# Minibinder substitutions against an actinomycete flavin reductase family protein

This site on a flavin reductase family protein from Actinomycetes posed a problem of mixed chemistry. Its strands and loops combined small side chains, nonpolar groups and charged residues, so a binder had to cover hydrophobic surface without stranding polar groups away from water.

Target sequence: MNIENPAASPATRSVRPQHTGRWGQPRYEDTDAARKALRRLASGVTVLTVDGGAGARHGTTASSMVAVSREPLILGVCLRRTSTFTRLALAAGTFSVNVLAAGQGDVAGRFADPERPSGDAQFAGLAWTTDPLSGAPLLDGSLSHLSCRLLDRHQVGDHDLLLAEVTAGAHARDTPMLSFAGRLHTTACAGP

Starting 93-residue minibinder: MGEYAIHIRARDRKKGTPIYYYFPFIVGPDPPLPPSLRPKLDEPLPPEAFEELYRYYIRRSRDPELRRFFRRLREFFRRLRERRDFPFYIRPR

Co-folded model of the target and the binder:
């Protein structure tokens, strides 16, 4: 689900909206309409986790996950440029993805909170196990887990695109958590 | 050199529904997969068999990645055992 034009030219002087504002505060009505239109693209919800070493485990909620390649198996995820997760993942070289199930709204909210504690305290009271490949937390109750080896980071606007090879995984039968129109939702999956 | 994976069929402690783990690992010729396990590939192994596998590699392997994998997998199994018992499988990739 890459909305960017895949044939976009490498030209660096494209015309942009007159007033782009600072991050997260667009001022034009047509920009607001475009953002609303984009939010109609439903997505799953994940918590990315990383082992930063020395009590510095970290997690962050993300709904920008995309499958990029099937062979090798590669995913992409976009995070704000200021994300602590990106810094830790670059240093560690590995991380894990916890694809959330419908019942994990509290987990999604916890790791989206910018005022959450630093380090291992983020995981206090949660049930999780250590990913043998990345060292990062695998959150109990998740719909699936993916073990990832970081391949690259690309700065794109106010975000970074991380590319990673998926090296291992786990899956469960459950109902997915969905992000739609700025809110979290659940839906009953059609039968097996 | 051999390519294998640990497969674990467990139950989510809150929901009781199945969860399936897959963790690949690679072993060289020194040491190889324990000979006692070759006839048991693709058969369910009890959790106590993992401790033997762990000790085998920790005592004999010089590969720091493989040693780290087994140390982390031991912690993974310890946390799962606190919740419920489960078998695991060793399968060639």
């Amino acid at each position: 689900m890459n909305i960017e034009n895949p044939a976009a030219s490498p030209a660096t002087r494209s015309v942009r909206p007159q007033h782009t504002g600072r991050w997260g505060q667009p001022r034009y009505e047509d920009t607001d309409a475009a953002r609303k239109a984009l939010r109609r693209l439903a997505s799953g919800v994940t918590v990315l986790t990383v082992d930063g070493g020395a009590g510095a485990r970290h997690g962050t909620t993300a709904s920008s996950m995309v499958a990029v390649s099937r062979e090798p198996l590669i995913l992409g995820v976009c995070l704000r440029r200021t994300s602590t997760f990106t810094r830790l993942a670059l240093a560690a070289g590995t991380f894990s993805v916890n694809v959330l199930a419908a019942g994990q709204g509290d987990v999604a909210g916890r790791f989206a909170d910018p005022e959450r504690p630093s380090g291992d305290a983020q995981f206090a009271g949660l049930a999780w196990t250590t990913d043998p490949l990345s060292g990062a937390p695998l959150l109990d109750g998740s719909l699936s887990h993916l073990s990832c080896r970081l391949l690259d980071r690309h700065q794109v606007g106010d975000h970074d695109l991380l590319l990673a090879e998926v090296t291992a995984g786990a899956h469960a039968r459950d109902t997915p958590m969905l992000s739609f129109a700025g809110r979290l939702h659940t839906t009953a999956c059609a039968g097996p | 050199m051999g390519e294998y994976a640990i497969h674990i069929r467990a139950r989510d402690r809150k929901k009781g529904t199945p969860i399936y783990y897959y963790f690949p690992f690679i072993v060289g010729p020194d040491p190889p997969l324990p000979p006692s396990l070759r006839p048991k590939l693709d058969e369910p192994l009890p959790p106590e068999a993992f401790e033997e596998l762990y000790r085998y590699y920790i005592r004999r392997s010089r590969d720091p990645e493989l040693r780290r994998f087994f140390r982390r997998l031991r912690e993974f199994f310890r946390r799962l055992r606190e919740r419920r018992d489960f078998p695991f499988y060793i399968r060639p990739r």

All structures and outcomes here were computational predictions, untested by experiment.

## 1. p.Leu73His

In binder helix 2, p.Leu73His was predicted to weaken binding greatly relative to the start, the initial working design. Leu73 had rested against target Pro132, whereas the variant could not be placed reliably. A rigid, polar ring probably fitted poorly beside the proline.

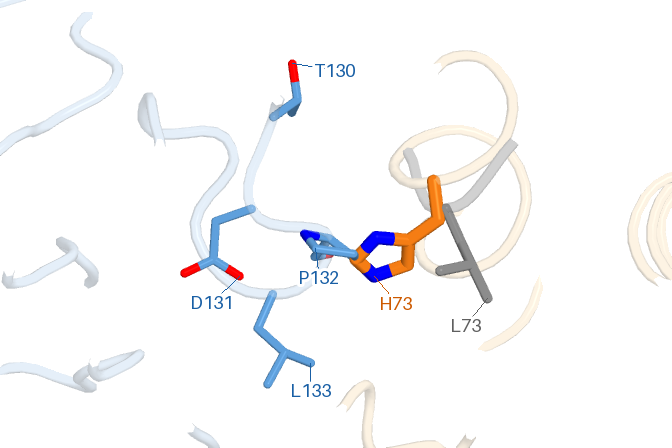
Close-up of p.Leu73His, laid onto the earlier pose, with the old side chain gray, the new one orange and target Thr130, Asp131, Pro132 and Leu133 blue. The close-ups each come from a single predicted structure, whose polar contacts are dashed; the discussion ignores those that don't recur across predictions.

## 2. p.Pro24Ser

The strand 2 substitution p.Pro24Ser scored below the working design. Binder Pro24 had touched target Leu133 and Ala168, and serine left the pose uncertain. Proline's nonpolar ring, or its restraint on the backbone, may have mattered.

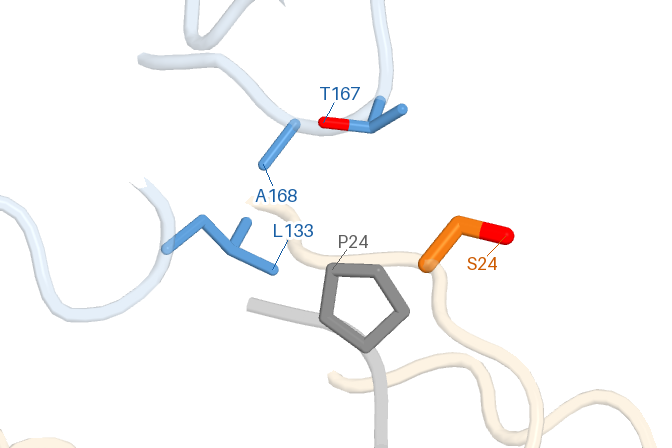
The p.Pro24Ser site with target Leu133, Thr167 and Ala168.

## 3. p.Leu73Gly

With p.Leu73Gly, predicted binding was essentially unchanged, and leucine stayed. Glycine only grazed target Pro132, but binder Phe76 gained contact with that proline, perhaps compensating, while binder Tyr22 lost target Ala168. Position 73 apparently tolerated a missing side chain better than an ill-suited one.

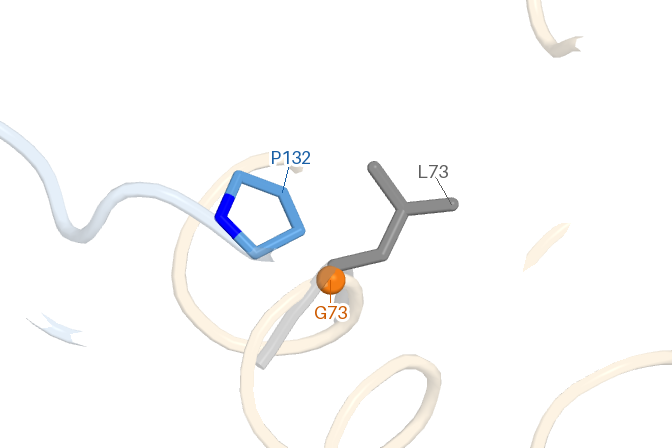
The p.Leu73Gly site beside target Pro132.

## 4. p.Arg83Tyr

The helix 2 substitution p.Arg83Tyr scored about level with the working design and was not kept. A salt bridge to target Asp140 disappeared and tyrosine found no lasting partner, suggesting that this charge pair contributed little.

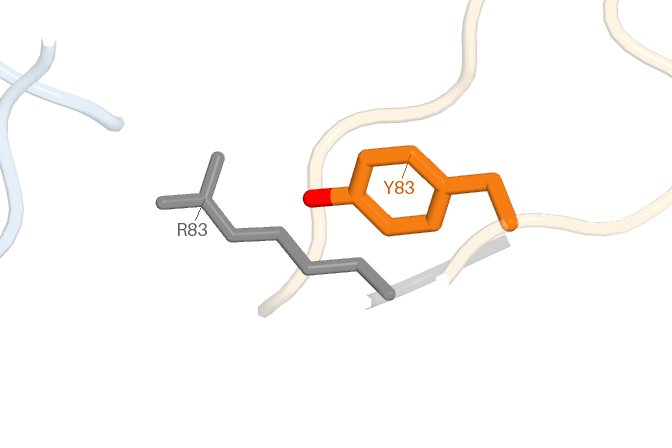
Close-up of p.Arg83Tyr, with the old binder laid onto the new pose.

## 5. p.Phe23Glu

By the model, p.Phe23Glu in strand 2 made the design far less likely to bind. Phenylalanine had lain against target Pro132 and Leu138; glutamate yielded no dependable arrangement. Burying a carboxylate on this nonpolar patch was probably costly.

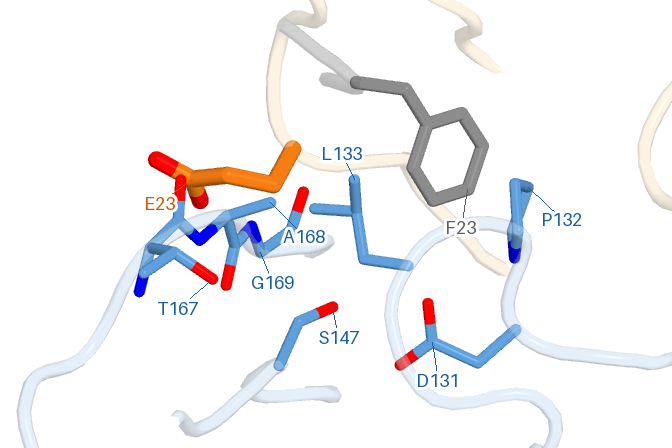
The p.Phe23Glu variant laid onto the earlier pose, near target Pro132, Leu133 and Ala168.

## 6. p.Arg72Asn

In helix 2, p.Arg72Asn was predicted to strengthen binding greatly. Arginine had contacted target Thr130, Pro132 and Gly135 and hydrogen-bonded to the Leu133 backbone. Asparagine kept the Thr130 and Pro132 contacts and bonded to the Pro132 backbone instead, while binder Tyr22 lost target Ala168. The short amide plausibly satisfied the loop backbone without the cost of immobilizing a long side chain. This became the working design.

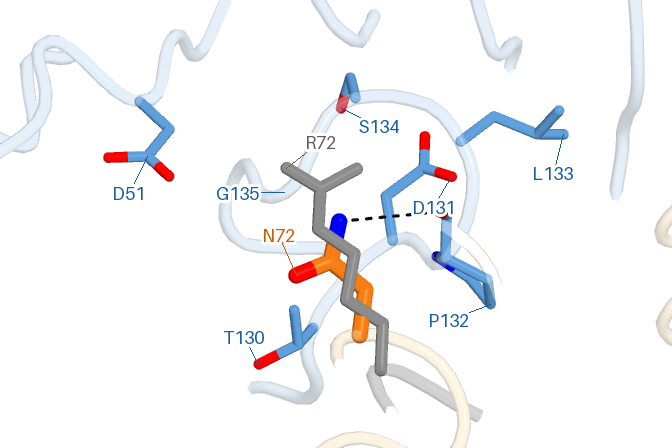
The p.Arg72Asn site among target Thr130, Pro132, Leu133 and Gly135.

## 7. p.Phe69Leu

The design carrying p.Phe69Leu in helix 2 was expected to be a weaker binder than the new working design. Phenylalanine had spanned target Pro132 and Leu133, but leucine reached only Leu133. Binder Asn72 and Phe76 also lost target Thr130, and Arg79 its packing against target Trp128, so the larger ring may have helped seat the helix.

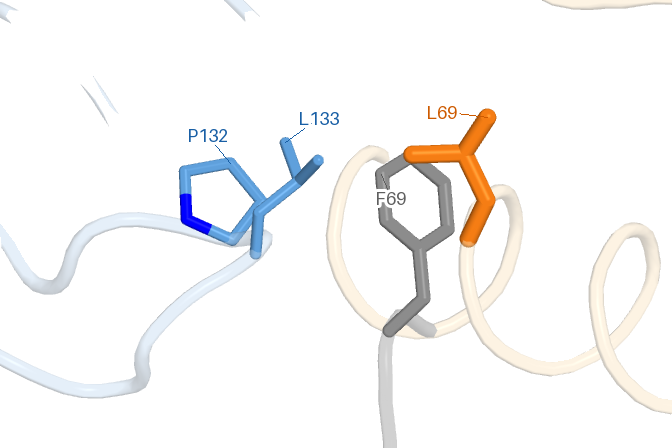
The p.Phe69Leu site with target Pro132 and Leu133.

## 8. p.Arg79Tyr

Further along helix 2, p.Arg79Tyr was expected to hurt considerably. Arginine had hydrogen-bonded to the target Trp128 backbone and lain along Trp128 and Thr129. Tyrosine retained Thr129 and bonded to target Asp140 instead. Binder Asn72 lost its hydrogen bond, and binder Ile19 and Phe76 lost target Ala170 and Thr130, respectively. The new bond apparently could not offset these losses.

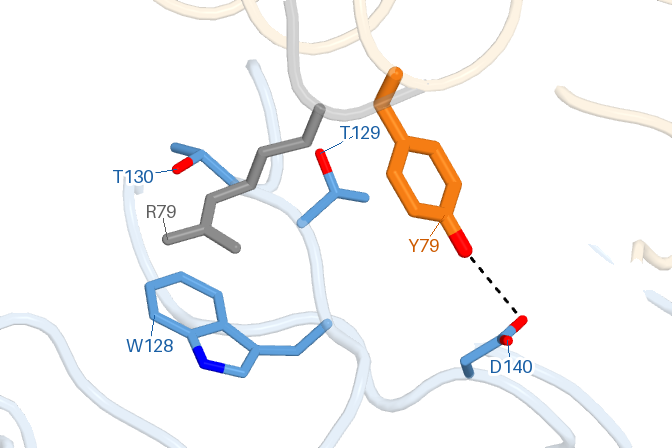
The p.Arg79Tyr site near target Trp128, Thr129, Thr130 and Asp140.

## 9. p.Phe23Met

The strand 2 substitution p.Phe23Met scored far below the working design. Phenylalanine had met target Pro132, but with methionine the binder's placement became doubtful. Hydrophobicity alone seemed insufficient, as a flexible chain cannot reproduce a flat aromatic face.

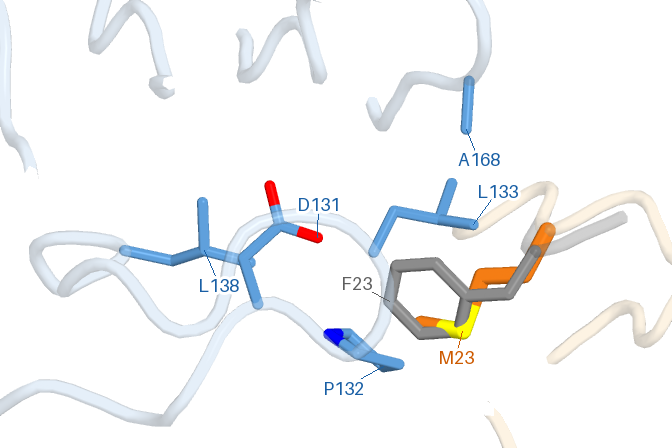
The p.Phe23Met site among target Pro132, Leu133, Leu138 and Ala168.

## 10. p.Arg79Ser

Binding was predicted to weaken with p.Arg79Ser. Serine still touched target Thr129 but lost both the packing and the backbone hydrogen bond at Trp128. Binder Ile19 and Phe76 again parted from target Ala170 and Thr130. Both replacements at this position suggested that arginine's reach to Trp128 mattered.

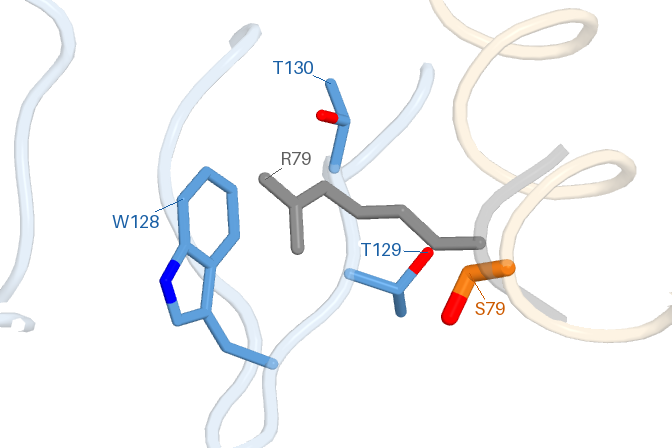
The p.Arg79Ser site beside target Trp128, Thr129 and Thr130.

## 11. p.Glu75Arg

Reversing a helix 2 charge with p.Glu75Arg was expected to hurt. Both side chains rested against target Thr130, so the contacts did not explain the result. One possibility was repulsion within an already arginine-rich helix.

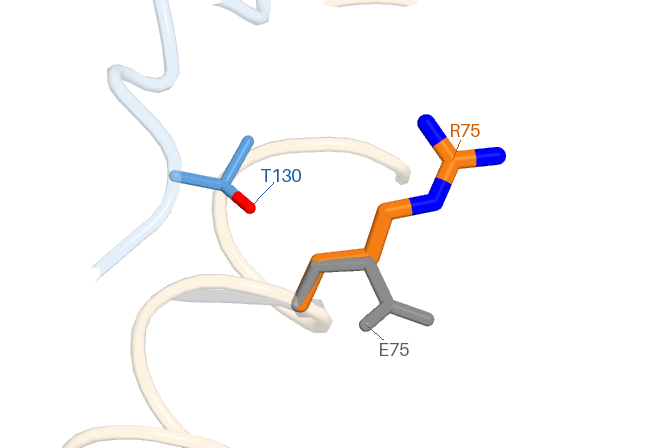
The p.Glu75Arg site with target Thr130.

## 12. p.Glu75Asn

At the same position, p.Glu75Asn left the design much less likely to bind, by the model. Asparagine no longer held target Thr130, nor did binder Asn72 and Phe76. Binder Phe69 lost target Pro132, although Phe23 gained target Ala168. Being shorter and less helix-friendly than glutamate or arginine, asparagine may have unsettled this stretch.

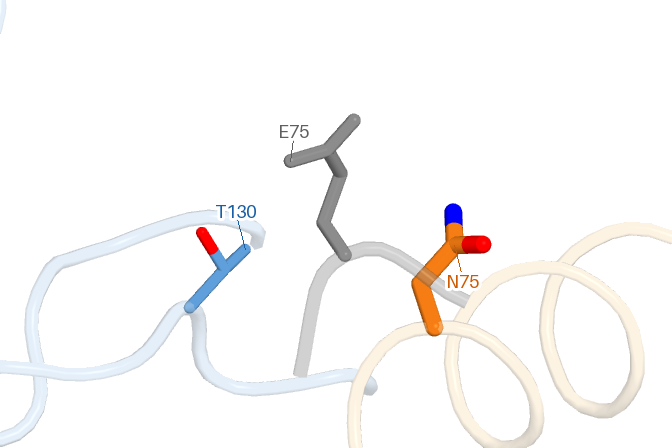
The p.Glu75Asn site with target Thr130.

## 13. p.Phe76Leu

With p.Phe76Leu in helix 2, the design was expected to be a much weaker binder. The ring had bridged target Thr129, Thr130 and Pro132, whereas leucine reached only Thr129. Binder Asn72 lost its hydrogen bond and Ile19 its contact with target Ala170. Leucine was probably too small to span this surface.

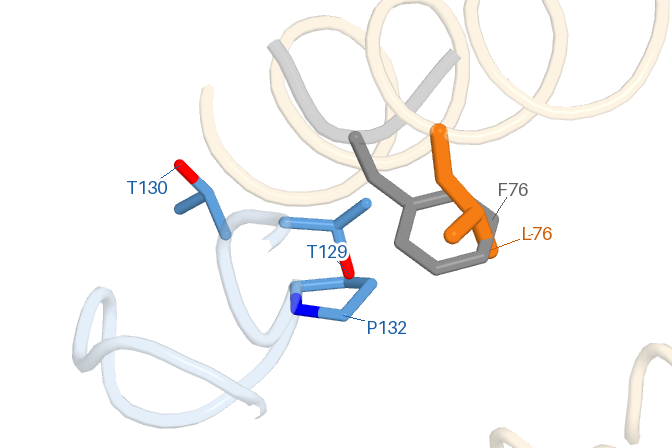
The p.Phe76Leu site near target Thr129, Thr130 and Pro132.

## 14. p.Tyr20Glu

The strand 2 substitution p.Tyr20Glu scored above the working design and was carried forward. Tyrosine had packed against target His171, with a hydrogen bond between their backbones; glutamate merely brushed target Gly169 and Ala170. Binder Tyr22 also lost its backbone pairing with target Gly169, and Pro24 its contact with target Ala168. These losses offered no explanation for the gain.

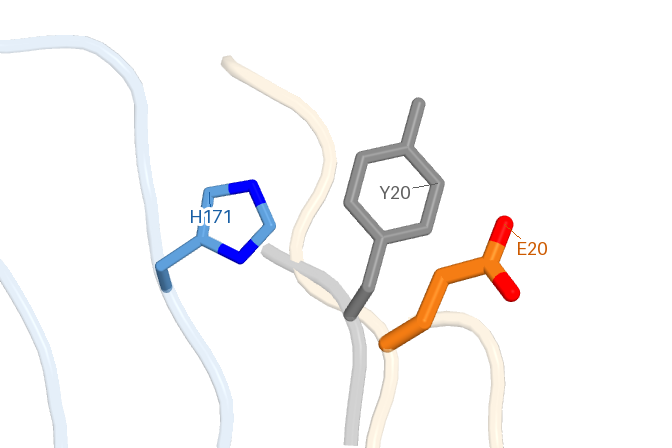
The p.Tyr20Glu site beside target His171.

## 15. p.Phe23Tyr

Adding a hydroxyl through p.Phe23Tyr was predicted to weaken binding. Tyrosine preserved the contacts with target Pro132 and Leu133 and added Ala168. The ring seemed to maintain the fit, but its hydroxyl may have been costly to remove from water.

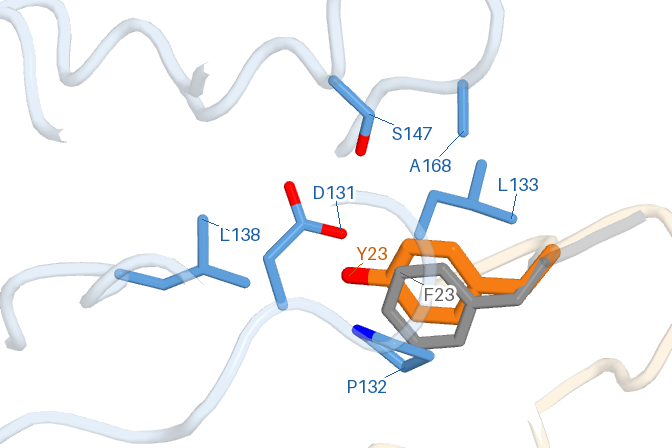
The p.Phe23Tyr site among target Pro132, Leu133, Ser147 and Ala168.

## 16. p.Arg84Tyr

In a binder loop, p.Arg84Tyr scored far below the working design. Neither side chain engaged the target persistently, yet binder Glu75 and Phe76 both lost target Thr130. The effect was presumably indirect, perhaps through the positioning of helix 2.

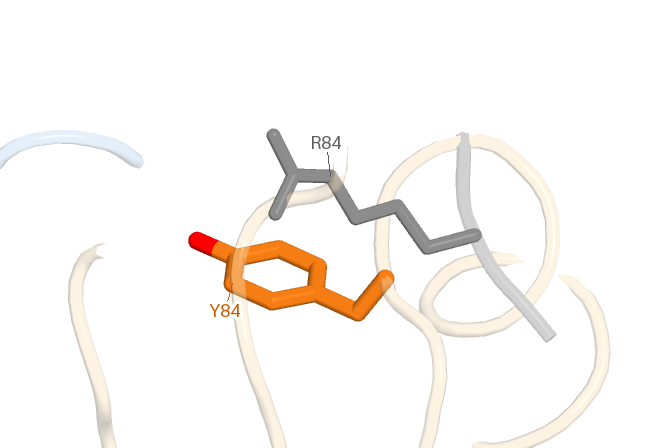
Close-up of the p.Arg84Tyr site.

## What the predictions favored

The best design carried p.Tyr20Glu/p.Arg72Asn, scored far above the start and had a confidently predicted interface.

Final sequence: MGEYAIHIRARDRKKGTPIEYYFPFIVGPDPPLPPSLRPKLDEPLPPEAFEELYRYYIRRSRDPELRRFFRNLREFFRRLRERRDFPFYIRPR

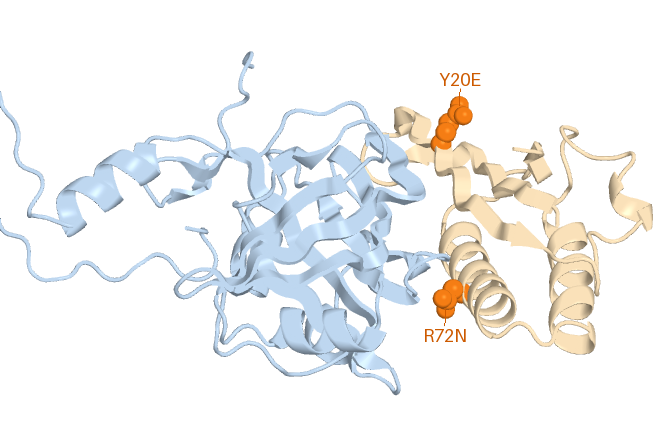
The final complex, with the target pale blue, the binder pale orange and the p.Tyr20Glu/p.Arg72Asn side chains as orange spheres.

The predictions favored a binder centered on target Trp128 through Leu133. Phenylalanines at binder positions 23, 69 and 76 surrounded target Pro132, while binder Pro24 met Leu133. Hydrogen bonds to the target backbone came from a short amide at position 72 and a long arginine at 79. Glutamate was preferred at binder position 75, beside target Thr130, and at 20, for unclear reasons.

The changes to avoid were leucine at binder positions 69 or 76, a charged, flexible or hydroxyl-bearing replacement at 23, serine at 24, histidine at 73, and replacements at 79 that gave up target Trp128. The starting salt bridge from binder Arg83 appeared dispensable, whereas tyrosine in place of Arg84 was strongly disfavored even without steady target contact.